# Fitting a nanobody to a tRNA-binding domain

How does a binder cover a greasy surface that has charged residues along its edges? Nonpolar side chains gain from being buried, while charges need water or a partner. This is the problem posed by a site on the tRNA-binding domain of methionine–tRNA ligase from Parabacteroides distasonis.

Target sequence: DFMKLDIRVGTVLECVKVPKADKLLQFRIDDGLEKRTIVSGIAQHYKPEELVGKQVCFIANLAPRKLKGIVSEGMILSAENFDGKLAVITPEKEVKPGSEVK

Starting nanobody: QVQLVESGGGLVQAGGSLRLSCAASGYTSSVVAIGWFRQAPGKEREGVAAMILSDDYPLYADSVKGRFTISRDKGKNTVYLQMDSLKPEDTATYYCAAVDLLLGKGDFTQWGQGTQVTVSS

The predicted pose of the binder on its target:
Amino acid sequence: DFMKLDIRVGTVLECVKVPKADKLLQFRIDDGLEKRTIVSGIAQHYKPEELVGKQVCFIANLAPRKLKGIVSEGMILSAENFDGKLAVITPEKEVKPGSEVK
Amino acid sequence: QVQLVESGGGLVQAGGSLRLSCAASGYTSSVVAIGWFRQAPGKEREGVAAMILSDDYPLYADSVKGRFTISRDKGKNTVYLQMDSLKPEDTATYYCAAVDLLLGKGDFTQWGQGTQVTVSS
């Protein structure tokens, strides 16, 4: 009960680098209900323009936390292989924003 | 599928410390979180701490915040639970569990066999 993660699909509406934080990207995500801000440490692996319009999987039920002055309302999920390559997890086909990962 | 093996449990006096280890083996590439749960006899299983592996982000139950620390060693596929300032009410069987996206739904579906922690007063 404590640790049931609410994992959803969201659409990246905007993505920008966080000023003075080389490793952080700031996302505006359509979560199917509203728009939420998520900050993620994947800037070394992605340029913002690669991600706008993509769908990503994210954890929706984390307490907000502040990263470099920005309130982050979730966490984007990624797969990282052992040689340090990282890929965001996306649905193969487009689904409605807010769809549960099942 | 991922397999999880816990170790590090034992008997300790109140105020003492233990470190639990959860070794993950098998297919791990779709595991997105590893967590610790505990269950005392006659009580429901409860979550203790978890780590979301993409950012090493820790989550803690309120009852253990400030006393327990979750960490991991990426090179060994091992997640640790450092338990400090132990209290008798921390006595329980501690289980390691994983969320595997191939098994869906964000539930902890893969479980270890458990390791006993007993805190005497």

Every structure and binding outcome here is a prediction from a modelled interface, not a measurement. Numbering is sequential along each chain rather than by an antibody scheme. All substitutions are in the binder, whose recognition loops are CDR1, CDR2 and CDR3.

## Round 1

In CDR2, Asp55 contacts target Met75, Tyr57 lies against target Leu62, Arg65 and Met75, and Leu59 meets target Phe2 and Leu62. What follows from Asp55Lys, Tyr57Arg and Leu59Gly?

Prediction: The calculation strongly disfavors the set and finds no reliable pose. Repulsion from target Arg65 and lost nonpolar surface may both contribute.

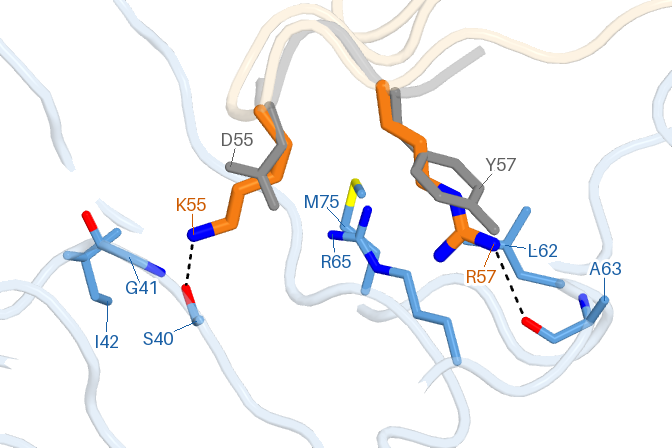
Tyr57Arg and Asp55Lys near target Leu62, Arg65 and Met75, with old side chains gray, new ones orange and target residues blue. Only one of the repeated predictions is pictured each time, with dashes for its possible hydrogen bonds; only those that persist from model to model count as bonds in the text.

## Round 2

Ser54 in CDR2 grazes target Met75 through Ser78, and Gly106 in CDR3 forms a backbone-to-backbone hydrogen bond with target Leu5. How do Ser54Trp and Gly106Leu fare?

Prediction: They are expected to reduce affinity sharply. The pose becomes uncertain, perhaps because one or both side chains are too bulky.

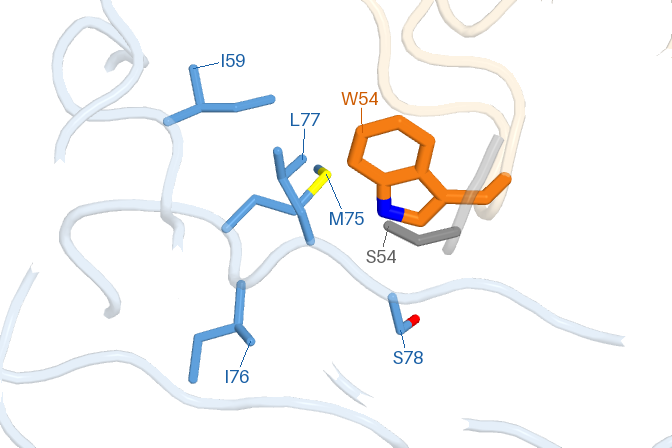
Ser54Trp beside target Met75, Ile76 and Leu77.

## Round 3

What does Gly106Leu do alone, at that hydrogen bond to target Leu5?

Prediction: It is disfavored, again without a dependable pose. The close backbone approach may leave no room for leucine.

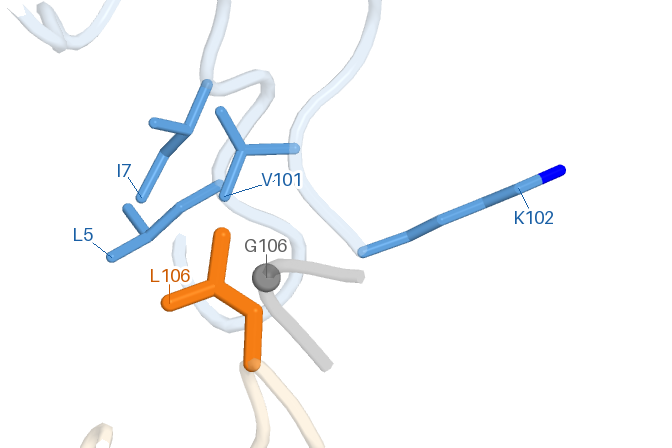
Gly106Leu near target Leu5 and Ile7.

## Round 4

Ser29 in CDR1 only brushes target Ala79. What about Ser29Leu?

Prediction: Expected affinity is essentially unchanged, and the starting design stays. Leucine also just brushes target Ala79, while binder Tyr57 loses target Leu62. Position 29 seems peripheral.

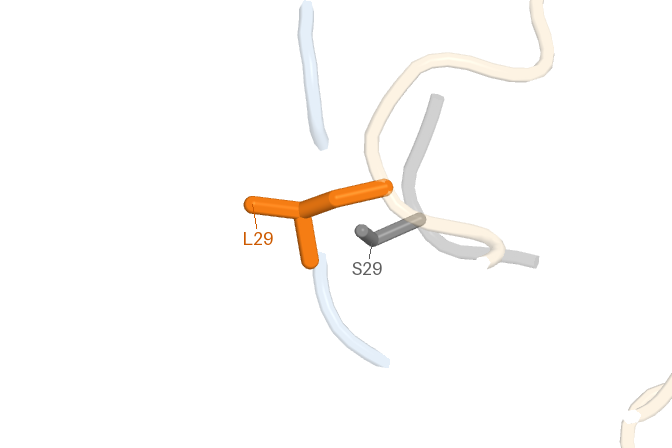
Ser29Leu, with no target residue close enough to draw.

## Round 5

Tyr57 meets target Leu62, Arg65 and Met75, and Lys105 in CDR3 rests against target Lys102. What happens with Tyr57Arg and Lys105Phe?

Prediction: The pair is expected to reduce affinity, and no trustworthy pose emerges. Repulsion from target Arg65 is plausible, though neither substitution is isolated.

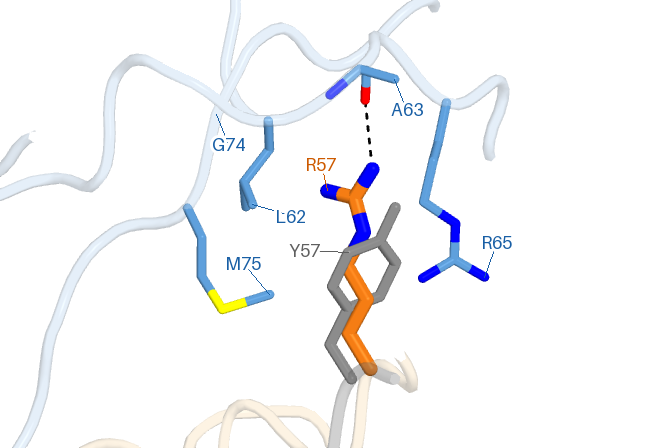
Tyr57Arg near target Leu62, Arg65 and Met75.

## Round 6

Val32 in CDR1 skims target Ile89, Ser54 skims target Met75 through Ser78, and Val99 in CDR3 hardly reaches target Leu5. What do Val32Ile, Ser54Met and Val99Leu bring?

Prediction: The calculation favors the trio, which becomes the best design so far. Ile32 now contacts target Leu77, Met54 target Met75 and Leu77, and Leu99 target Leu5, although binder Leu101 loses target Ile89. Together, the larger nonpolar side chains probably fill gaps over the hydrophobic surface.

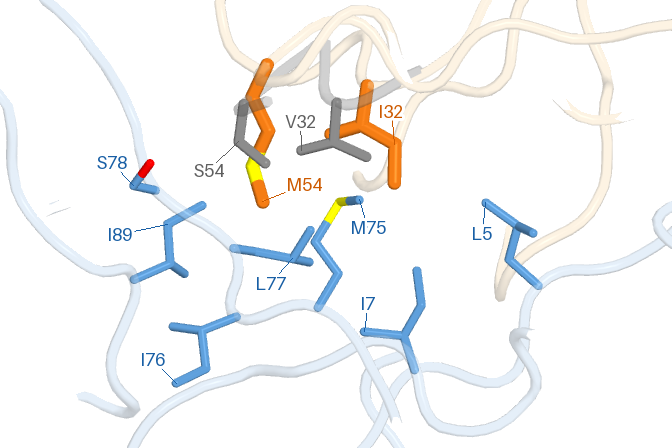
Ser54Met and Val32Ile near target Met75, Leu77 and Ile89.

## Round 7

Lys105 still rests against target Lys102. What is the effect of Lys105Gly?

Prediction: It is expected to enhance affinity and is carried forward. Gly105 only grazes target Ile7, Val101 and Lys102, but binder Leu101 gains contact with target Ile7 and Val101. Removing bulk and a like charge may let CDR3 settle closer.

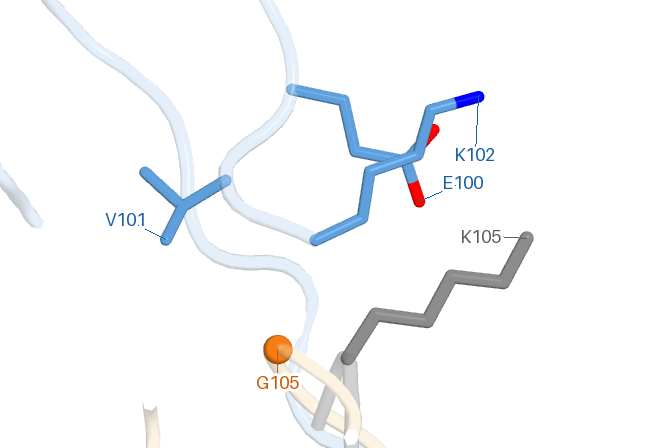
Lys105Gly beside target Glu100, Val101 and Lys102.

## Round 8

Next door, Gly106 bonds to the backbone of target Leu5. How does Gly106Ser compare?

Prediction: Serine is disfavored. It touches target Ile7, but the hydrogen bond disappears and binder Leu101 loses target Ile7 and Val101. Even a small side chain seems to displace the loop.

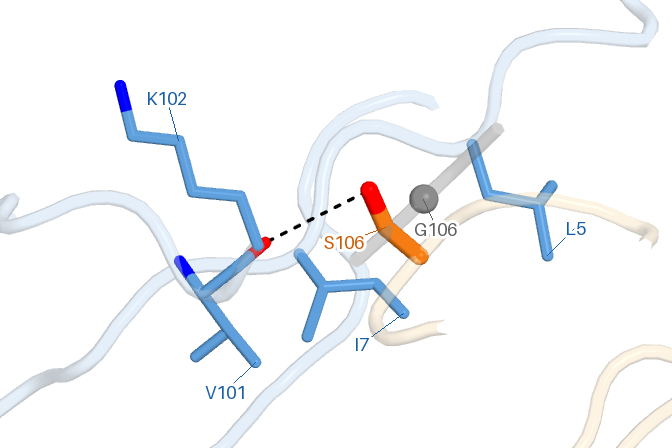
Gly106Ser near target Leu5, Ile7 and Val101.

## Round 9

Asp55 now lightly touches target Arg65 and Met75, as Gly105 does target Ile7, Val101 and Lys102. Where do Asp55Val and Gly105Thr lead?

Prediction: A large reduction in affinity is expected. Val55 meets target Met75, but Thr105 finds no lasting contact. Binder Ile32 loses target Leu77, and binder Leu101 loses target Ile7 and Val101, suggesting that the loops shift.

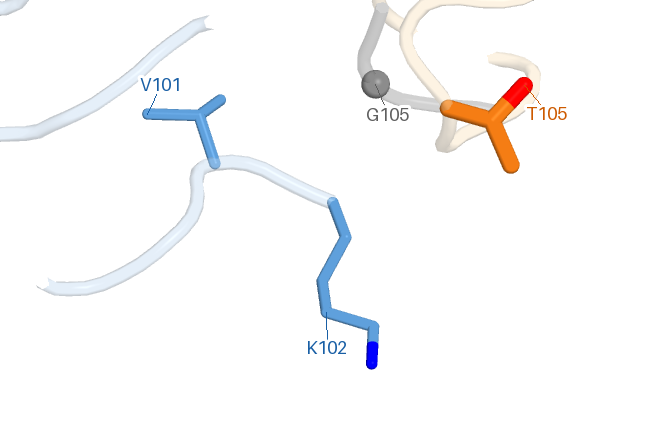
Gly105Thr beside target Val101 and Lys102.

## Round 10

Asp55 skims target Arg65 and Met75, while Leu101 sits against target Ile7 and Val101. What of Asp55Glu with Leu101Glu?

Prediction: The calculation disfavors the pair. Glu55 forms a salt bridge with target Arg65 and contacts target Met75, but Glu101 merely brushes target Leu77 and Ile89. Putting a charge on a nonpolar patch probably outweighs the bridge.

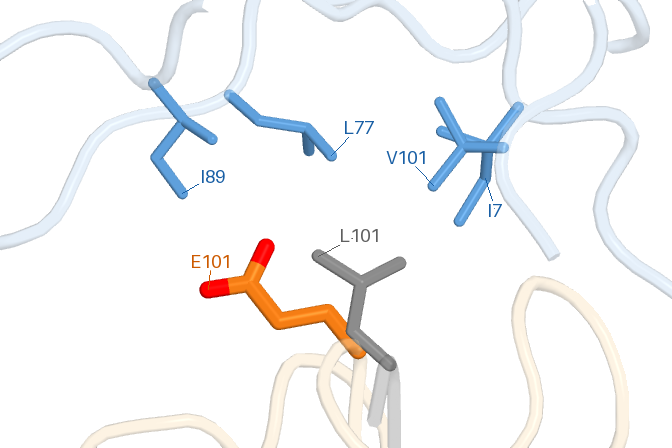
Leu101Glu among target Ile7, Leu77, Ile89 and Val101.

## Round 11

Tyr57 lies along target Leu62, Arg65 and Met75. What does Tyr57Lys do?

Prediction: It is expected to reduce affinity. Lysine keeps target Leu62 and Met75 but brings a positive charge near target Arg65, which likely repels it.

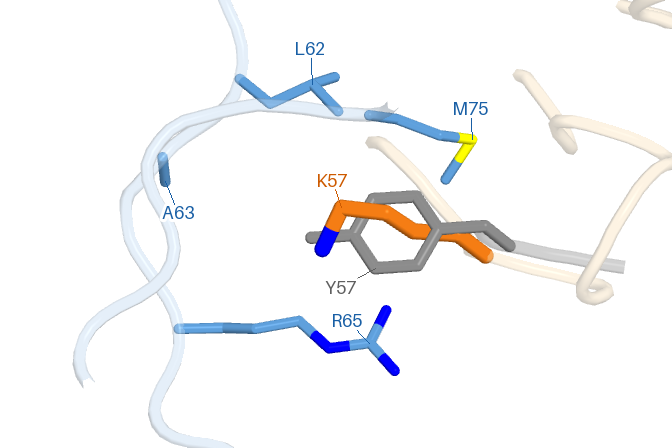
Tyr57Lys near target Leu62, Arg65 and Met75.

## Round 12

Tyr57 has those same partners, Asp55 skims target Arg65 and Met75, and Gly105 grazes target Ile7, Val101 and Lys102. How do Asp55Asn, Tyr57Val and Gly105Glu fare?

Prediction: They are heavily disfavored. Val57 keeps target Arg65 and Met75 but misses target Leu62, and Asn55 and Glu105 make only glancing contacts. Binder Ile52 also loses target Leu62, and binder Leu101 loses target Ile7 and Val101, so looser packing in both loops may be responsible.

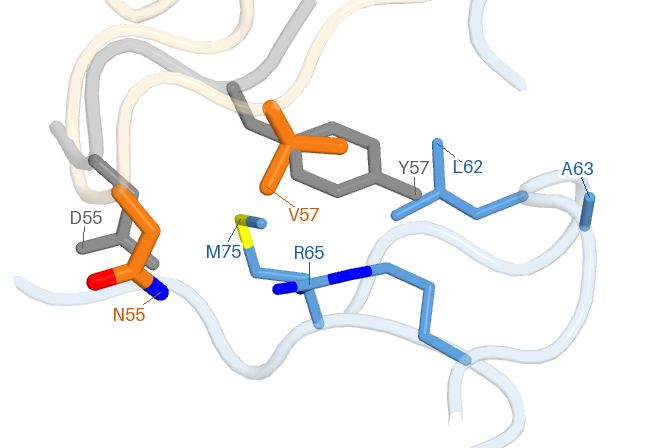
Tyr57Val and Asp55Asn near target Leu62, Arg65 and Met75.

## Round 13

Leu59 contacts target Phe2 and Leu62. What follows from Leu59Ile?

Prediction: The calculation is about neutral, and leucine stays. Isoleucine keeps both contacts, presumably because its size and chemistry are so similar.

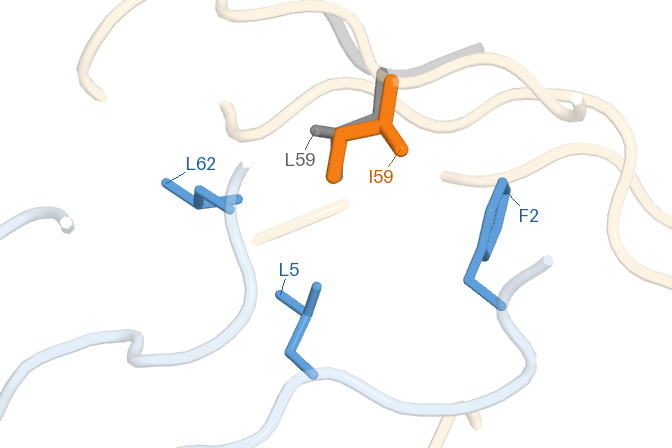
Leu59Ile near target Phe2 and Leu62.

## Round 14

Gly105 grazes target Ile7, Val101 and Lys102, and Gly106 bonds to target Leu5. What happens with Gly105Pro and Gly106Asp?

Prediction: Reduced affinity is expected. Pro105 contacts target Val101 and Lys102. Asp106 also meets that lysine, but loses the hydrogen bond and approaches the like charge of target Glu100, both plausible costs.

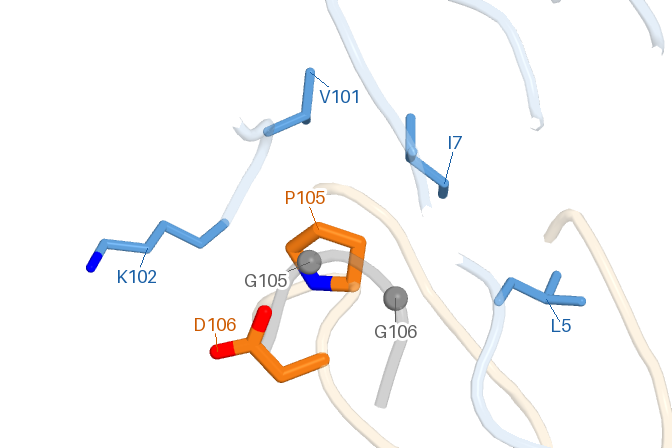
Gly106Asp and Gly105Pro near target Leu5, Val101 and Lys102.

## Round 15

Ala50 in CDR2 touches target Phe2, and Asp55 skims target Arg65 and Met75. What do Ala50Met and Asp55Glu do?

Prediction: The pair is favored and joins the best design so far. Met50 lies against target Met3 and Leu5, while Glu55 bridges to target Arg65 and contacts target Met75. Binder Met54, Ala61 and Phe108 gain target Ile76, Phe2 and Met3 respectively, though binder Leu59 loses target Leu62. Longer reach may help at both positions, but their contributions are not separated.

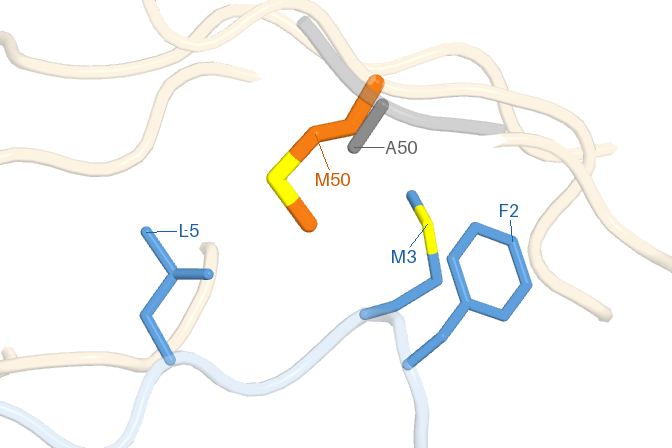
Ala50Met beside target Phe2, Met3 and Leu5.

## Round 16

Ser29 brushes target Ala79, and Leu99 rests on target Leu5. Where do Ser29Asp and Leu99Ser lead?

Prediction: They are expected to reduce affinity. Neither new residue holds a stable contact, and neighboring contacts rearrange. Since position 29 appears peripheral, losing the leucine is the likelier cause.

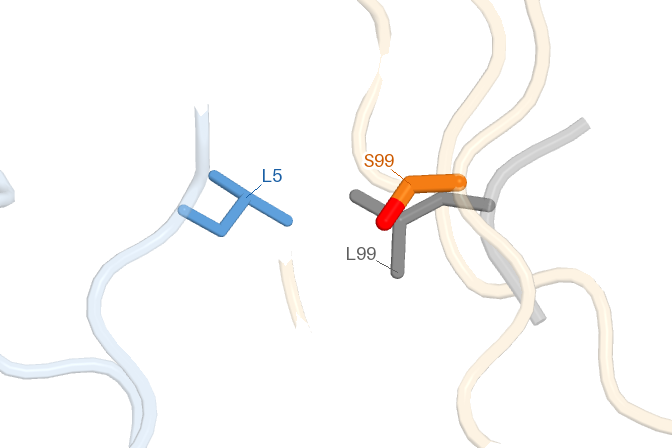
Leu99Ser beside target Leu5.

## Round 17

Met50 covers target Met3 and Leu5, Leu59 meets target Phe2, and Gly106 bonds to target Leu5. What about Met50Val, Leu59Val and Gly106Asp?

Prediction: The calculation strongly disfavors them. Both valines contact only target Met3. Asp106 forms a salt bridge with target Lys4 and meets target Ile7 and Val101, but binder Leu101 loses those two and the backbone bond is gone. The bridge apparently cannot repay these losses.

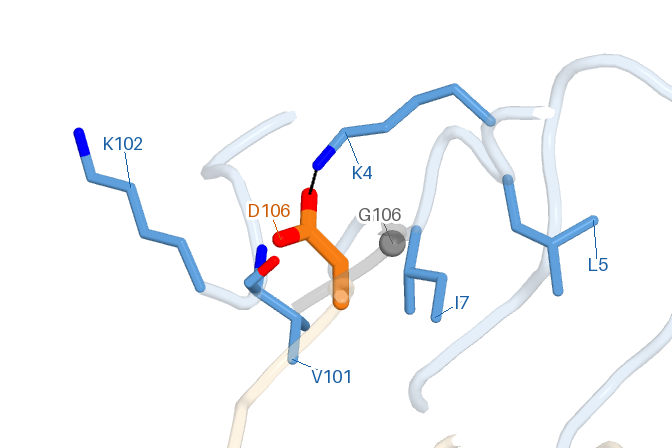
Gly106Asp near target Lys4, Leu5, Ile7 and Val101.

## What this target wants

The best design overall comes from round 15 and carries Val32Ile, Ala50Met, Ser54Met, Asp55Glu, Val99Leu and Lys105Gly. Its modelled interface is confident, and its predicted binding is far better than at the start.

Final nanobody: QVQLVESGGGLVQAGGSLRLSCAASGYTSSVIAIGWFRQAPGKEREGVAMMILMEDYPLYADSVKGRFTISRDKGKNTVYLQMDSLKPEDTATYYCAALDLLLGGGDFTQWGQGTQVTVSS

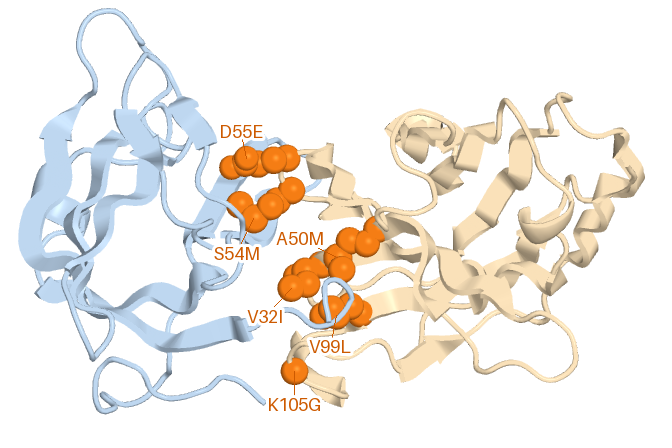
The final complex, with the target pale blue, the binder pale orange and side chains that differ from the start as orange spheres.

The predictions favor ample nonpolar side chains across the hydrophobic surface. Binder Ile32, Ile52 and Met54 together cover target Met75 through Leu77. Binder Phe37, Met50, Leu59, Leu99 and Phe108 surround target Phe2, Met3 and Leu5, and binder Leu101 reaches target Ile7, Ile89 and Val101.

At the charged edges, the favored design pairs binder Glu55 with target Arg65 and binder Asp107 with target Lys4, and keeps binder Tyr57 against that arginine. In CDR3 the calculation prefers glycine at 105 and at 106, where the backbone bonds to target Leu5.

The predictions argue against a positive charge at binder position 57, any side chain at 106 and, less directly, polar replacements for the leucines at 99 and 101. New salt bridges are not favored when they come at the expense of that packing or the backbone hydrogen bond.